# Side-chain swaps in a nanobody against ribosome hibernation promoting factor

The starting design was a 114-residue nanobody modelled against bacterial ribosome hibernation promoting factor, a protein that helps keep ribosomes dormant. All structures and binding changes described here were computed, not measured. Residues are numbered sequentially along each chain, not by an antibody scheme.

Target sequence: MNIQITSRKFKAKDSLKDYIYAEVGALDRLNDGINDIEVILSFENLKDSTKIAEIILPIPGKVLTAKENSDDFKKSVSAAVTKIEKQLSKIKTKVVDGKRSDRVERAAVSEEPPVVSPEEEEEEE

Starting nanobody: QVQLVESGGGLVQAEGSLRLSCLVSGDITSSVSMGWYRQAPGKQREFVARIGPLGGIDYADSVRGRFTISKDNSKKTLYLQMGSLQPEDTAVYYCRLNQRRQYWGQGTQVTVSS

The nanobody lay along a helical stretch of the target. In CDR1, T29, S30 and S31 gathered around the target's D18, with S31 also touching Y19 and S33 meeting A22. In CDR2, P53 rested against the target's Y19, A22 and E23, and L54 against Y19, while R50 and D58 formed salt bridges with E23 and R29 respectively. Framework residues Y37 and F47 also leaned on the target's R29. From CDR3, R96 paired with the target's D28, N98 hydrogen-bonded to the G25 backbone, R100 lay against Y21, and Q102 reached M1.

Each mutant was made from the best design so far and compared with it. All swaps are in the binder.

## S33K+R50L

In the S33K+R50L mutant, the predicted interaction with the target was greatly weakened. No reliable pose emerged. Leucine could not reproduce R50's salt bridge with the target's E23, and lysine put a long, charged chain where a small serine had met A22. Either could have been responsible.

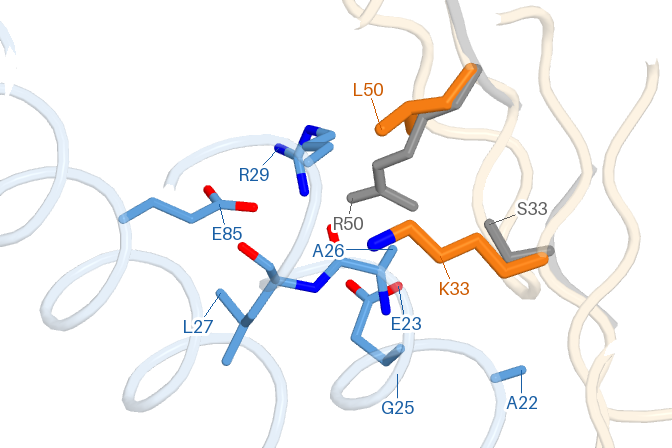
S33K+R50L laid onto the earlier pose near target A22, E23, A26 and R29, with old side chains gray, new ones orange and target residues blue. Throughout, dashed lines are the polar contacts of just the one model drawn; a bond that most other predictions lack is treated as absent in the text.

## V32G+G52D

The modelled grip of V32G+G52D loosened sharply. The original residues had only grazed the target, V32 at A22 and G52 at E23, yet the mutant could not be placed with confidence. Aspartate may have been repelled by E23, or exchanging glycines may have disturbed the loops.

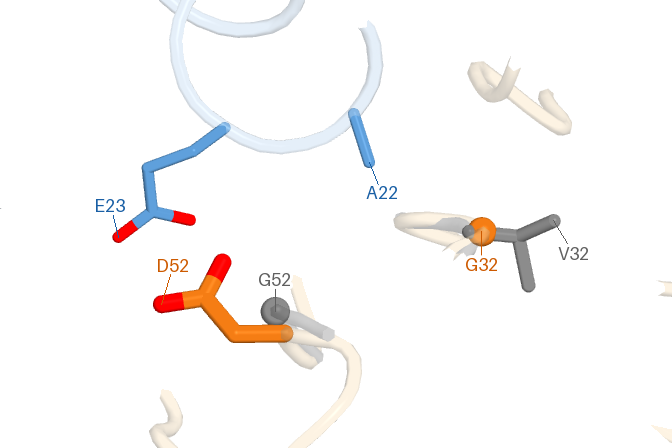
V32G+G52D laid onto the earlier pose beside target A22 and E23.

## R50L+P53E

R50L+P53E was predicted to hurt binding severely. It yielded no dependable pose. Besides removing the salt bridge to the target's E23, it replaced the proline lying across Y19, A22 and E23 with an acid, plausibly turning local attraction into repulsion.

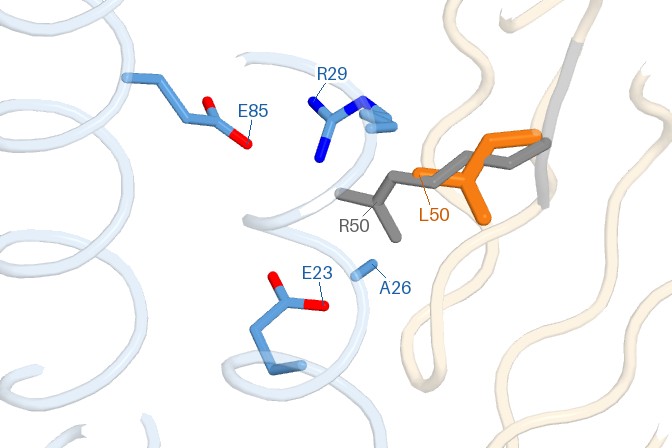
R50L laid onto the earlier pose among target E23, A26, R29 and E85.

## T29I+S31N

The T29I+S31N mutant was expected to be a far looser binder than the best design so far. Both original residues had touched the target's D18, and S31 had also met Y19. Both swaps removed a hydroxyl beside that acid, but without a trustworthy pose the cause remained unclear.

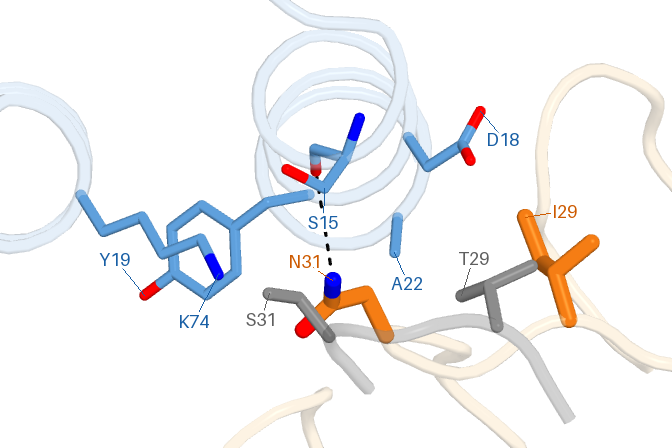
T29I+S31N near target S15, D18 and Y19.

## T29F+Q102F

Where T29F+Q102F was made, predicted affinity fell steeply. The binding arrangement became uncertain. T29 had rested on the target's D18 and Q102 on M1; a large nonpolar ring may be a poor neighbour for the aspartate, although the second phenylalanine could equally have interfered.

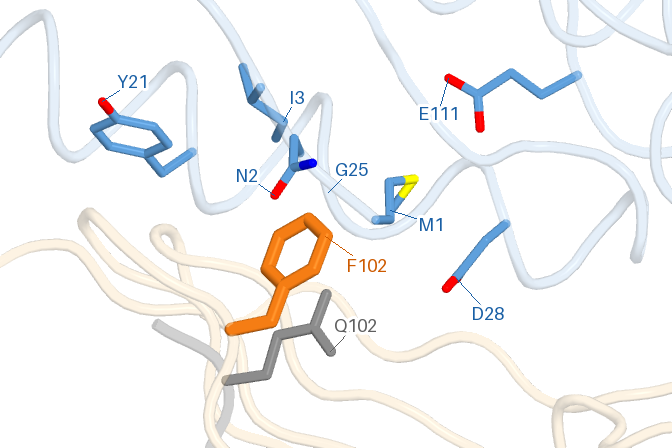
Q102F near target M1, I3 and Y21.

## T29Q+L54A

In T29Q+L54A, the computed interaction was roughly preserved. Glutamine kept contact with the target's D18, whereas alanine only brushed Y19. The pose shifted, and the binder's Y37 left the target's R29. Leucine's full contact with Y19 therefore seemed dispensable, but the starting design remained the best so far.

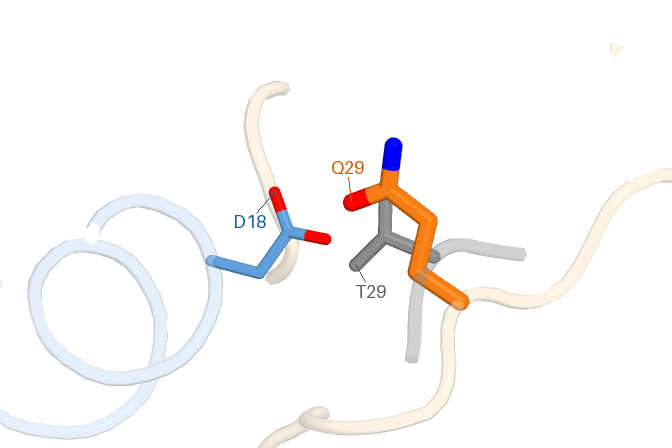
T29Q beside target D18.

## S31I+G56N

The predicted grip of S31I+G56N tightened. In a shifted pose, isoleucine retained the contacts with the target's D18 and Y19 and extended them to S15. Asparagine hydrogen-bonded to the target's E23, where glycine had made no steady contact. Broader packing and the new polar bond could both have contributed, and both swaps were carried forward.

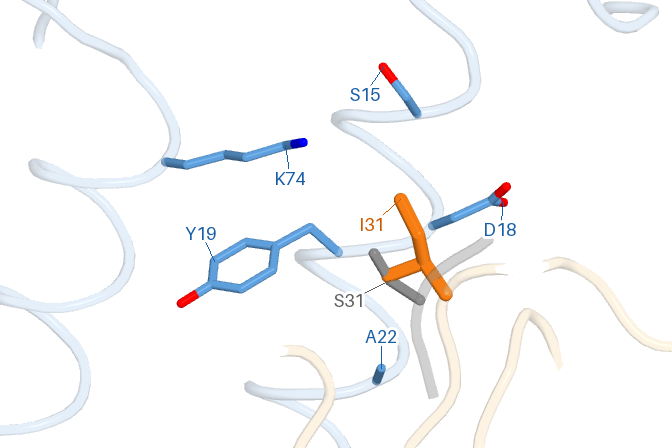
S31I among target S15, D18 and Y19.

## I31W+D58E

I31W+D58E was expected to hurt binding. The pose moved, and tryptophan added the target's K74 to the contacts isoleucine had made. Glutamate kept the salt bridge with the target's R29 but came close to the like-charged E85. That repulsion, or the bulk of the ring, may have outweighed the added contact.

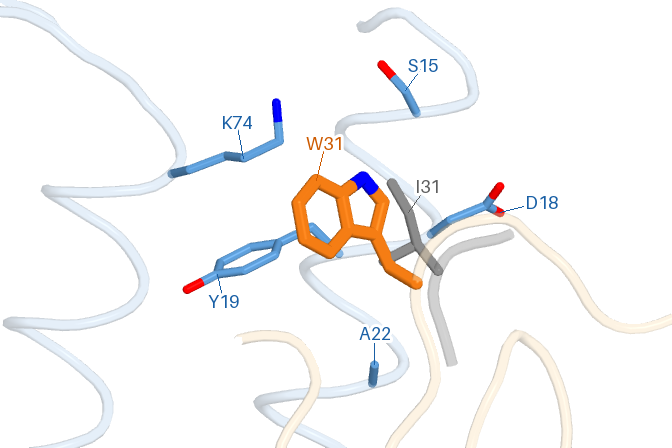
I31W near target S15, D18, Y19 and K74.

## D58N+R100Y

D58N+R100Y was predicted to be a looser binder than the best design so far. As the pose shifted, neutral asparagine gave up the salt bridge and scarcely reached the target's R29. Tyrosine lay against the target's Y21 as arginine had, but lacked a positive charge that may have suited the acidic surroundings.

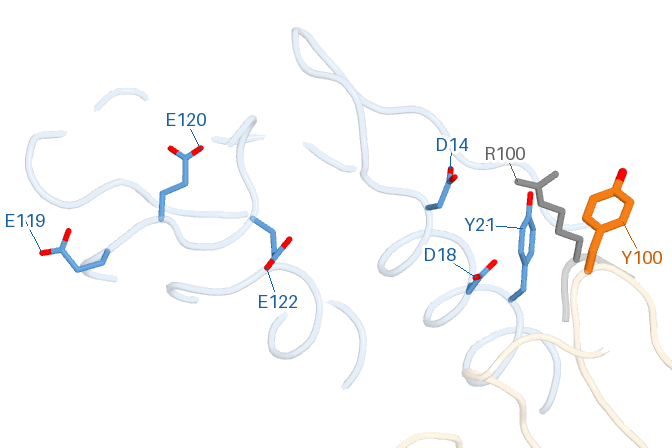
R100Y beside target Y21, with D14, D18, E119, E120 and E122 also drawn.

## L54W+D58E

With L54W+D58E, predicted affinity dropped a long way. Tryptophan both touched and hydrogen-bonded to the target's Y19, glutamate retained the bridge to R29, and the binder's Q44 gained a hydrogen bond to the target's D32. These contacts did not explain the loss, though the accompanying shift in pose may have reflected crowding by the ring.

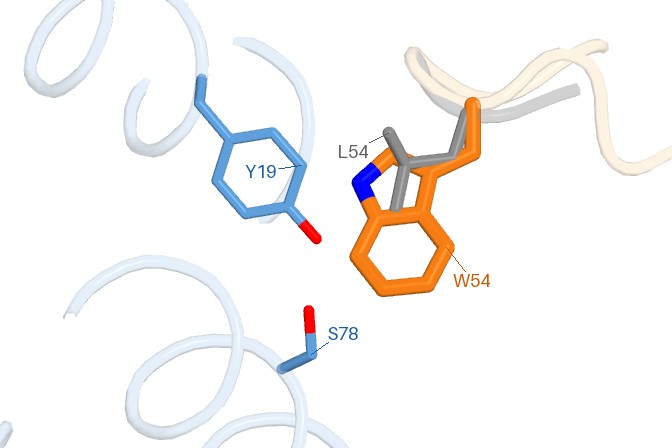
L54W with target Y19 and S78.

## L54I+R96F

In L54I+R96F, the modelled interaction was much weakened. No convincing pose was found. Isoleucine was a conservative replacement beside the target's Y19, whereas phenylalanine could not maintain R96's salt bridge with D28. The lost charge was the more plausible cause, although it was not tested alone.

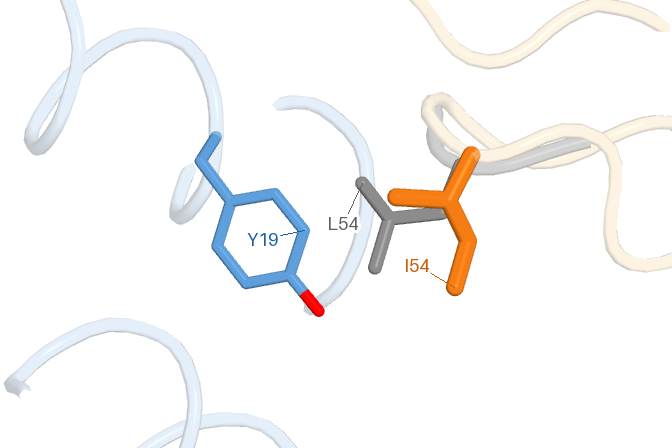
L54I laid onto the earlier pose beside target Y19.

## G52N+R96Y

The computed grip of G52N+R96Y loosened greatly. Its placement was again unresolved. A second aromatic replacement for R96 had fared badly, consistent with the target's D28 needing a positive partner. However, asparagine also added bulk where G52 had skimmed the target's E23, and the earlier mutant that replaced this glycine had lost its pose too.

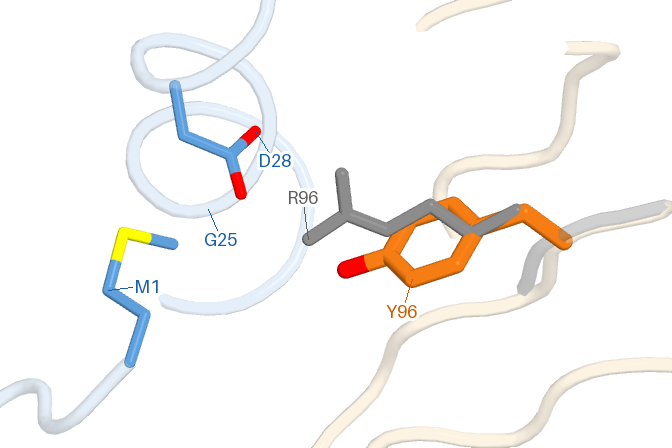
R96Y laid onto the earlier pose near target M1, G25 and D28.

## S33H+P53G

S33H+P53G was predicted to damage binding heavily. The mutant had no credible pose. Histidine may have been too large for the space facing the target's A22, while glycine removed both the rigidity of proline and the ring that had covered Y19, A22 and E23.

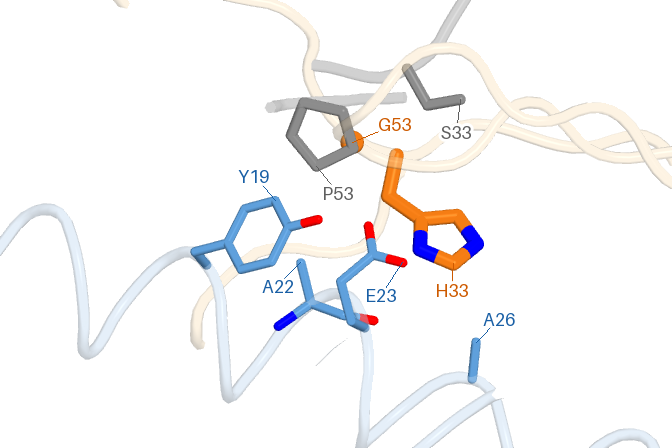
S33H+P53G near target Y19, A22, E23 and A26.

## R50T+R100Y

R50T+R100Y was expected to bind far more loosely than the best design so far. It could not be positioned reliably. Threonine lacked the charge to pair with the target's E23 and probably the reach to cover A26 and R29. Tyrosine again replaced the arginine at the target's Y21, but that swap had previously allowed a pose, which cast more suspicion on the loss of R50.

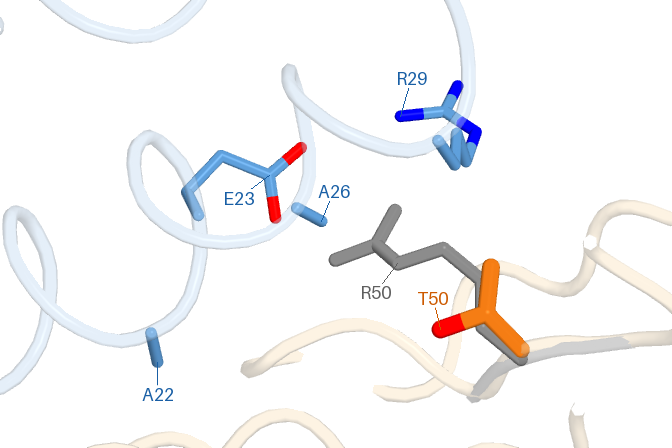
R50T laid onto the earlier pose near target A22, E23, A26 and R29.

## T29S+D58N

Where T29S+D58N was made, predicted affinity climbed. In a shifted pose, serine hydrogen-bonded to the target's D18, which threonine had simply touched. Asparagine rested against the target's R29 without a salt bridge, so that charge pair was apparently not essential. Because D58N had also appeared in a mutant predicted to be weaker, its effect either was modest or depended on its companion. Both swaps were carried forward.

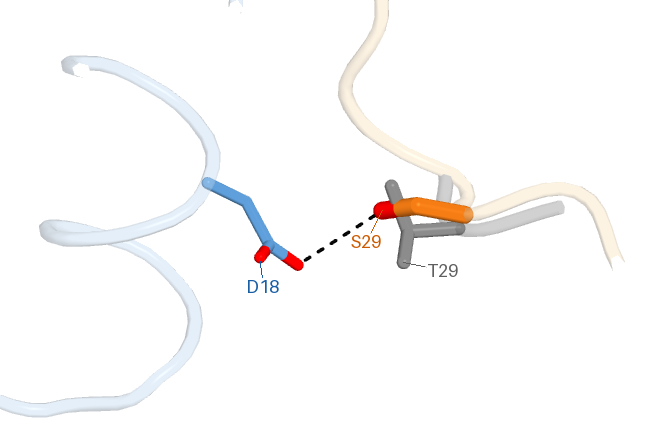
T29S beside target D18.

## I31L+S33V

In I31L+S33V, the predicted interaction was severely weakened. No pose could be assigned with confidence. Leucine changed the branching of the side chain fitted against the target's S15, D18 and Y19. Valine, like lysine and histidine before it, enlarged the residue facing A22, suggesting that there was little room there.

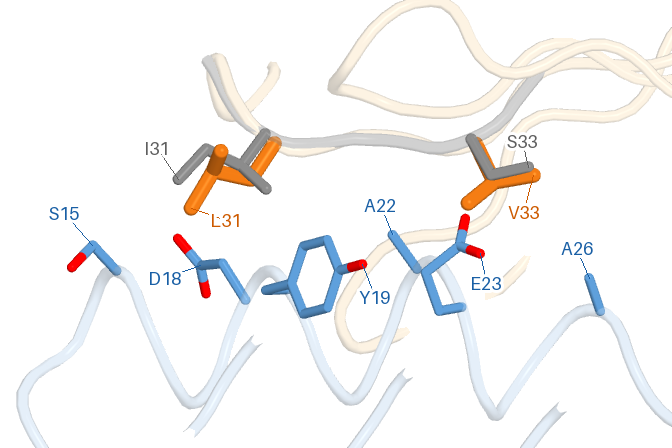
I31L+S33V laid onto the earlier pose near target S15, D18, Y19 and A22.

## I31F+N98M

The modelled grip of I31F+N98M loosened. Phenylalanine reached the target's K74, as tryptophan had, while methionine touched G25 without asparagine's backbone hydrogen bond. The pose moved, separating the binder's Y37 from the target's R29 and its Q102 from M1. The larger side chains may have gained local contact at the expense of overall fit.

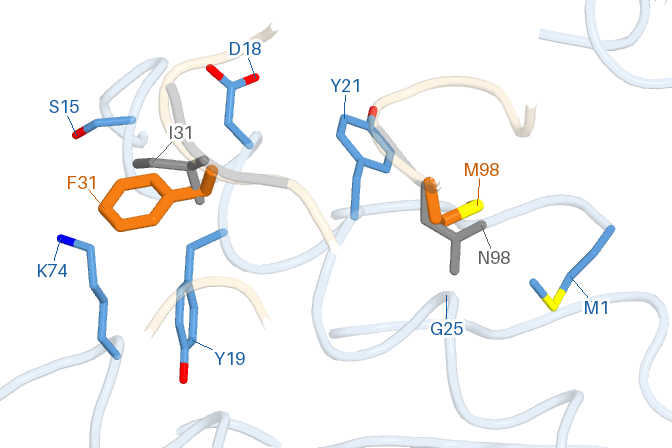
I31F+N98M near target Y19, G25 and K74, with the old binder laid onto the new pose.

## S33G+L54V

S33G+L54V was predicted to help binding. Both smaller residues made only glancing contact, glycine with the target's A22 and valine with Y19. In the shifted pose, however, the binder's R50 and R96 gained hydrogen bonds to the target backbone at A22 and G25 respectively, while N98 exchanged its own bond to G25 for simple packing. Removing bulk may have let the helix settle against the arginines. Both swaps were kept.

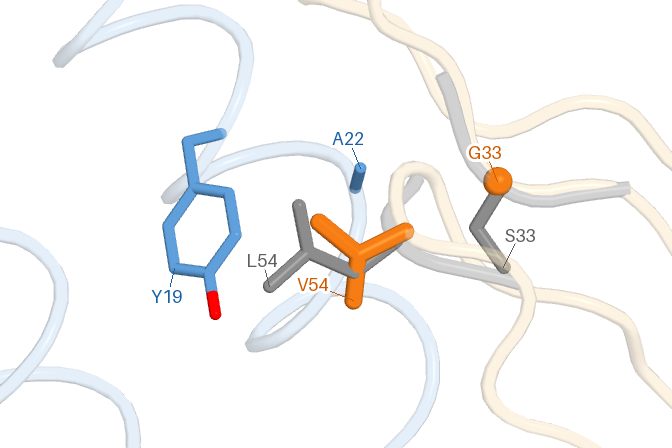
S33G+L54V beside target A22 and Y19, with the old binder laid onto the new pose.

## The resulting design

The best design overall carried T29S+S31I+S33G+L54V+G56N+D58N. It had a confidently modelled interface and was predicted to bind far better than the starting nanobody.

Final nanobody: QVQLVESGGGLVQAEGSLRLSCLVSGDISSIVGMGWYRQAPGKQREFVARIGPVGNINYADSVRGRFTISKDNSKKTLYLQMGSLQPEDTAVYYCRLNQRRQYWGQGTQVTVSS

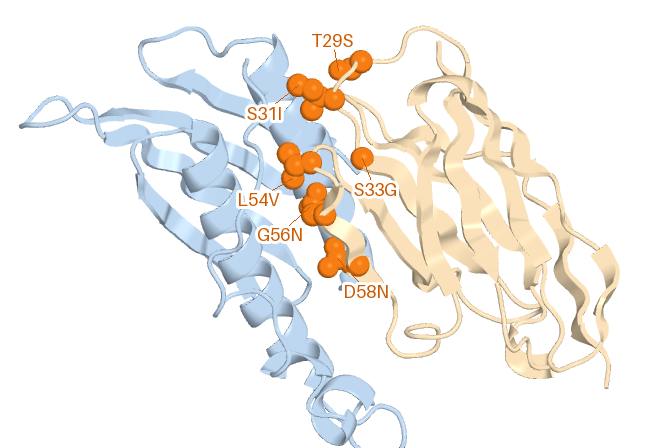
The final complex, with the target pale blue, the binder pale orange and side chains that differ from the start shown as orange spheres.

## What this target wants from a binder

The predictions favor arginines at binder positions 50 and 96, pairing with the target's E23 and D28 and hydrogen-bonding to the helix backbone. Every mutant that replaced either lost its pose. Around them, the preferred design has a small hydroxyl at 29 for the target's D18, isoleucine at 31 across S15, D18 and Y19, proline at 53 over Y19, A22 and E23, and an amide at 56 for E23. The binder's Y37 and F47 cover the target's R29, and its N98, R100 and Q102 meet G25, Y21 and M1.

The predictions also favor restraint in size: glycine at binder positions 33 and 52, and a modest side chain such as valine at 54. Position 58 need not be charged. They argue against enlarging 33, against aromatic rings at 31 or 54, and against acids facing the target's E23. Since swaps always came in pairs, these preferences remain inferences, but added contacts repeatedly accompanied weaker predicted binding, suggesting that the fit of the whole helix matters more than the reach of one side chain.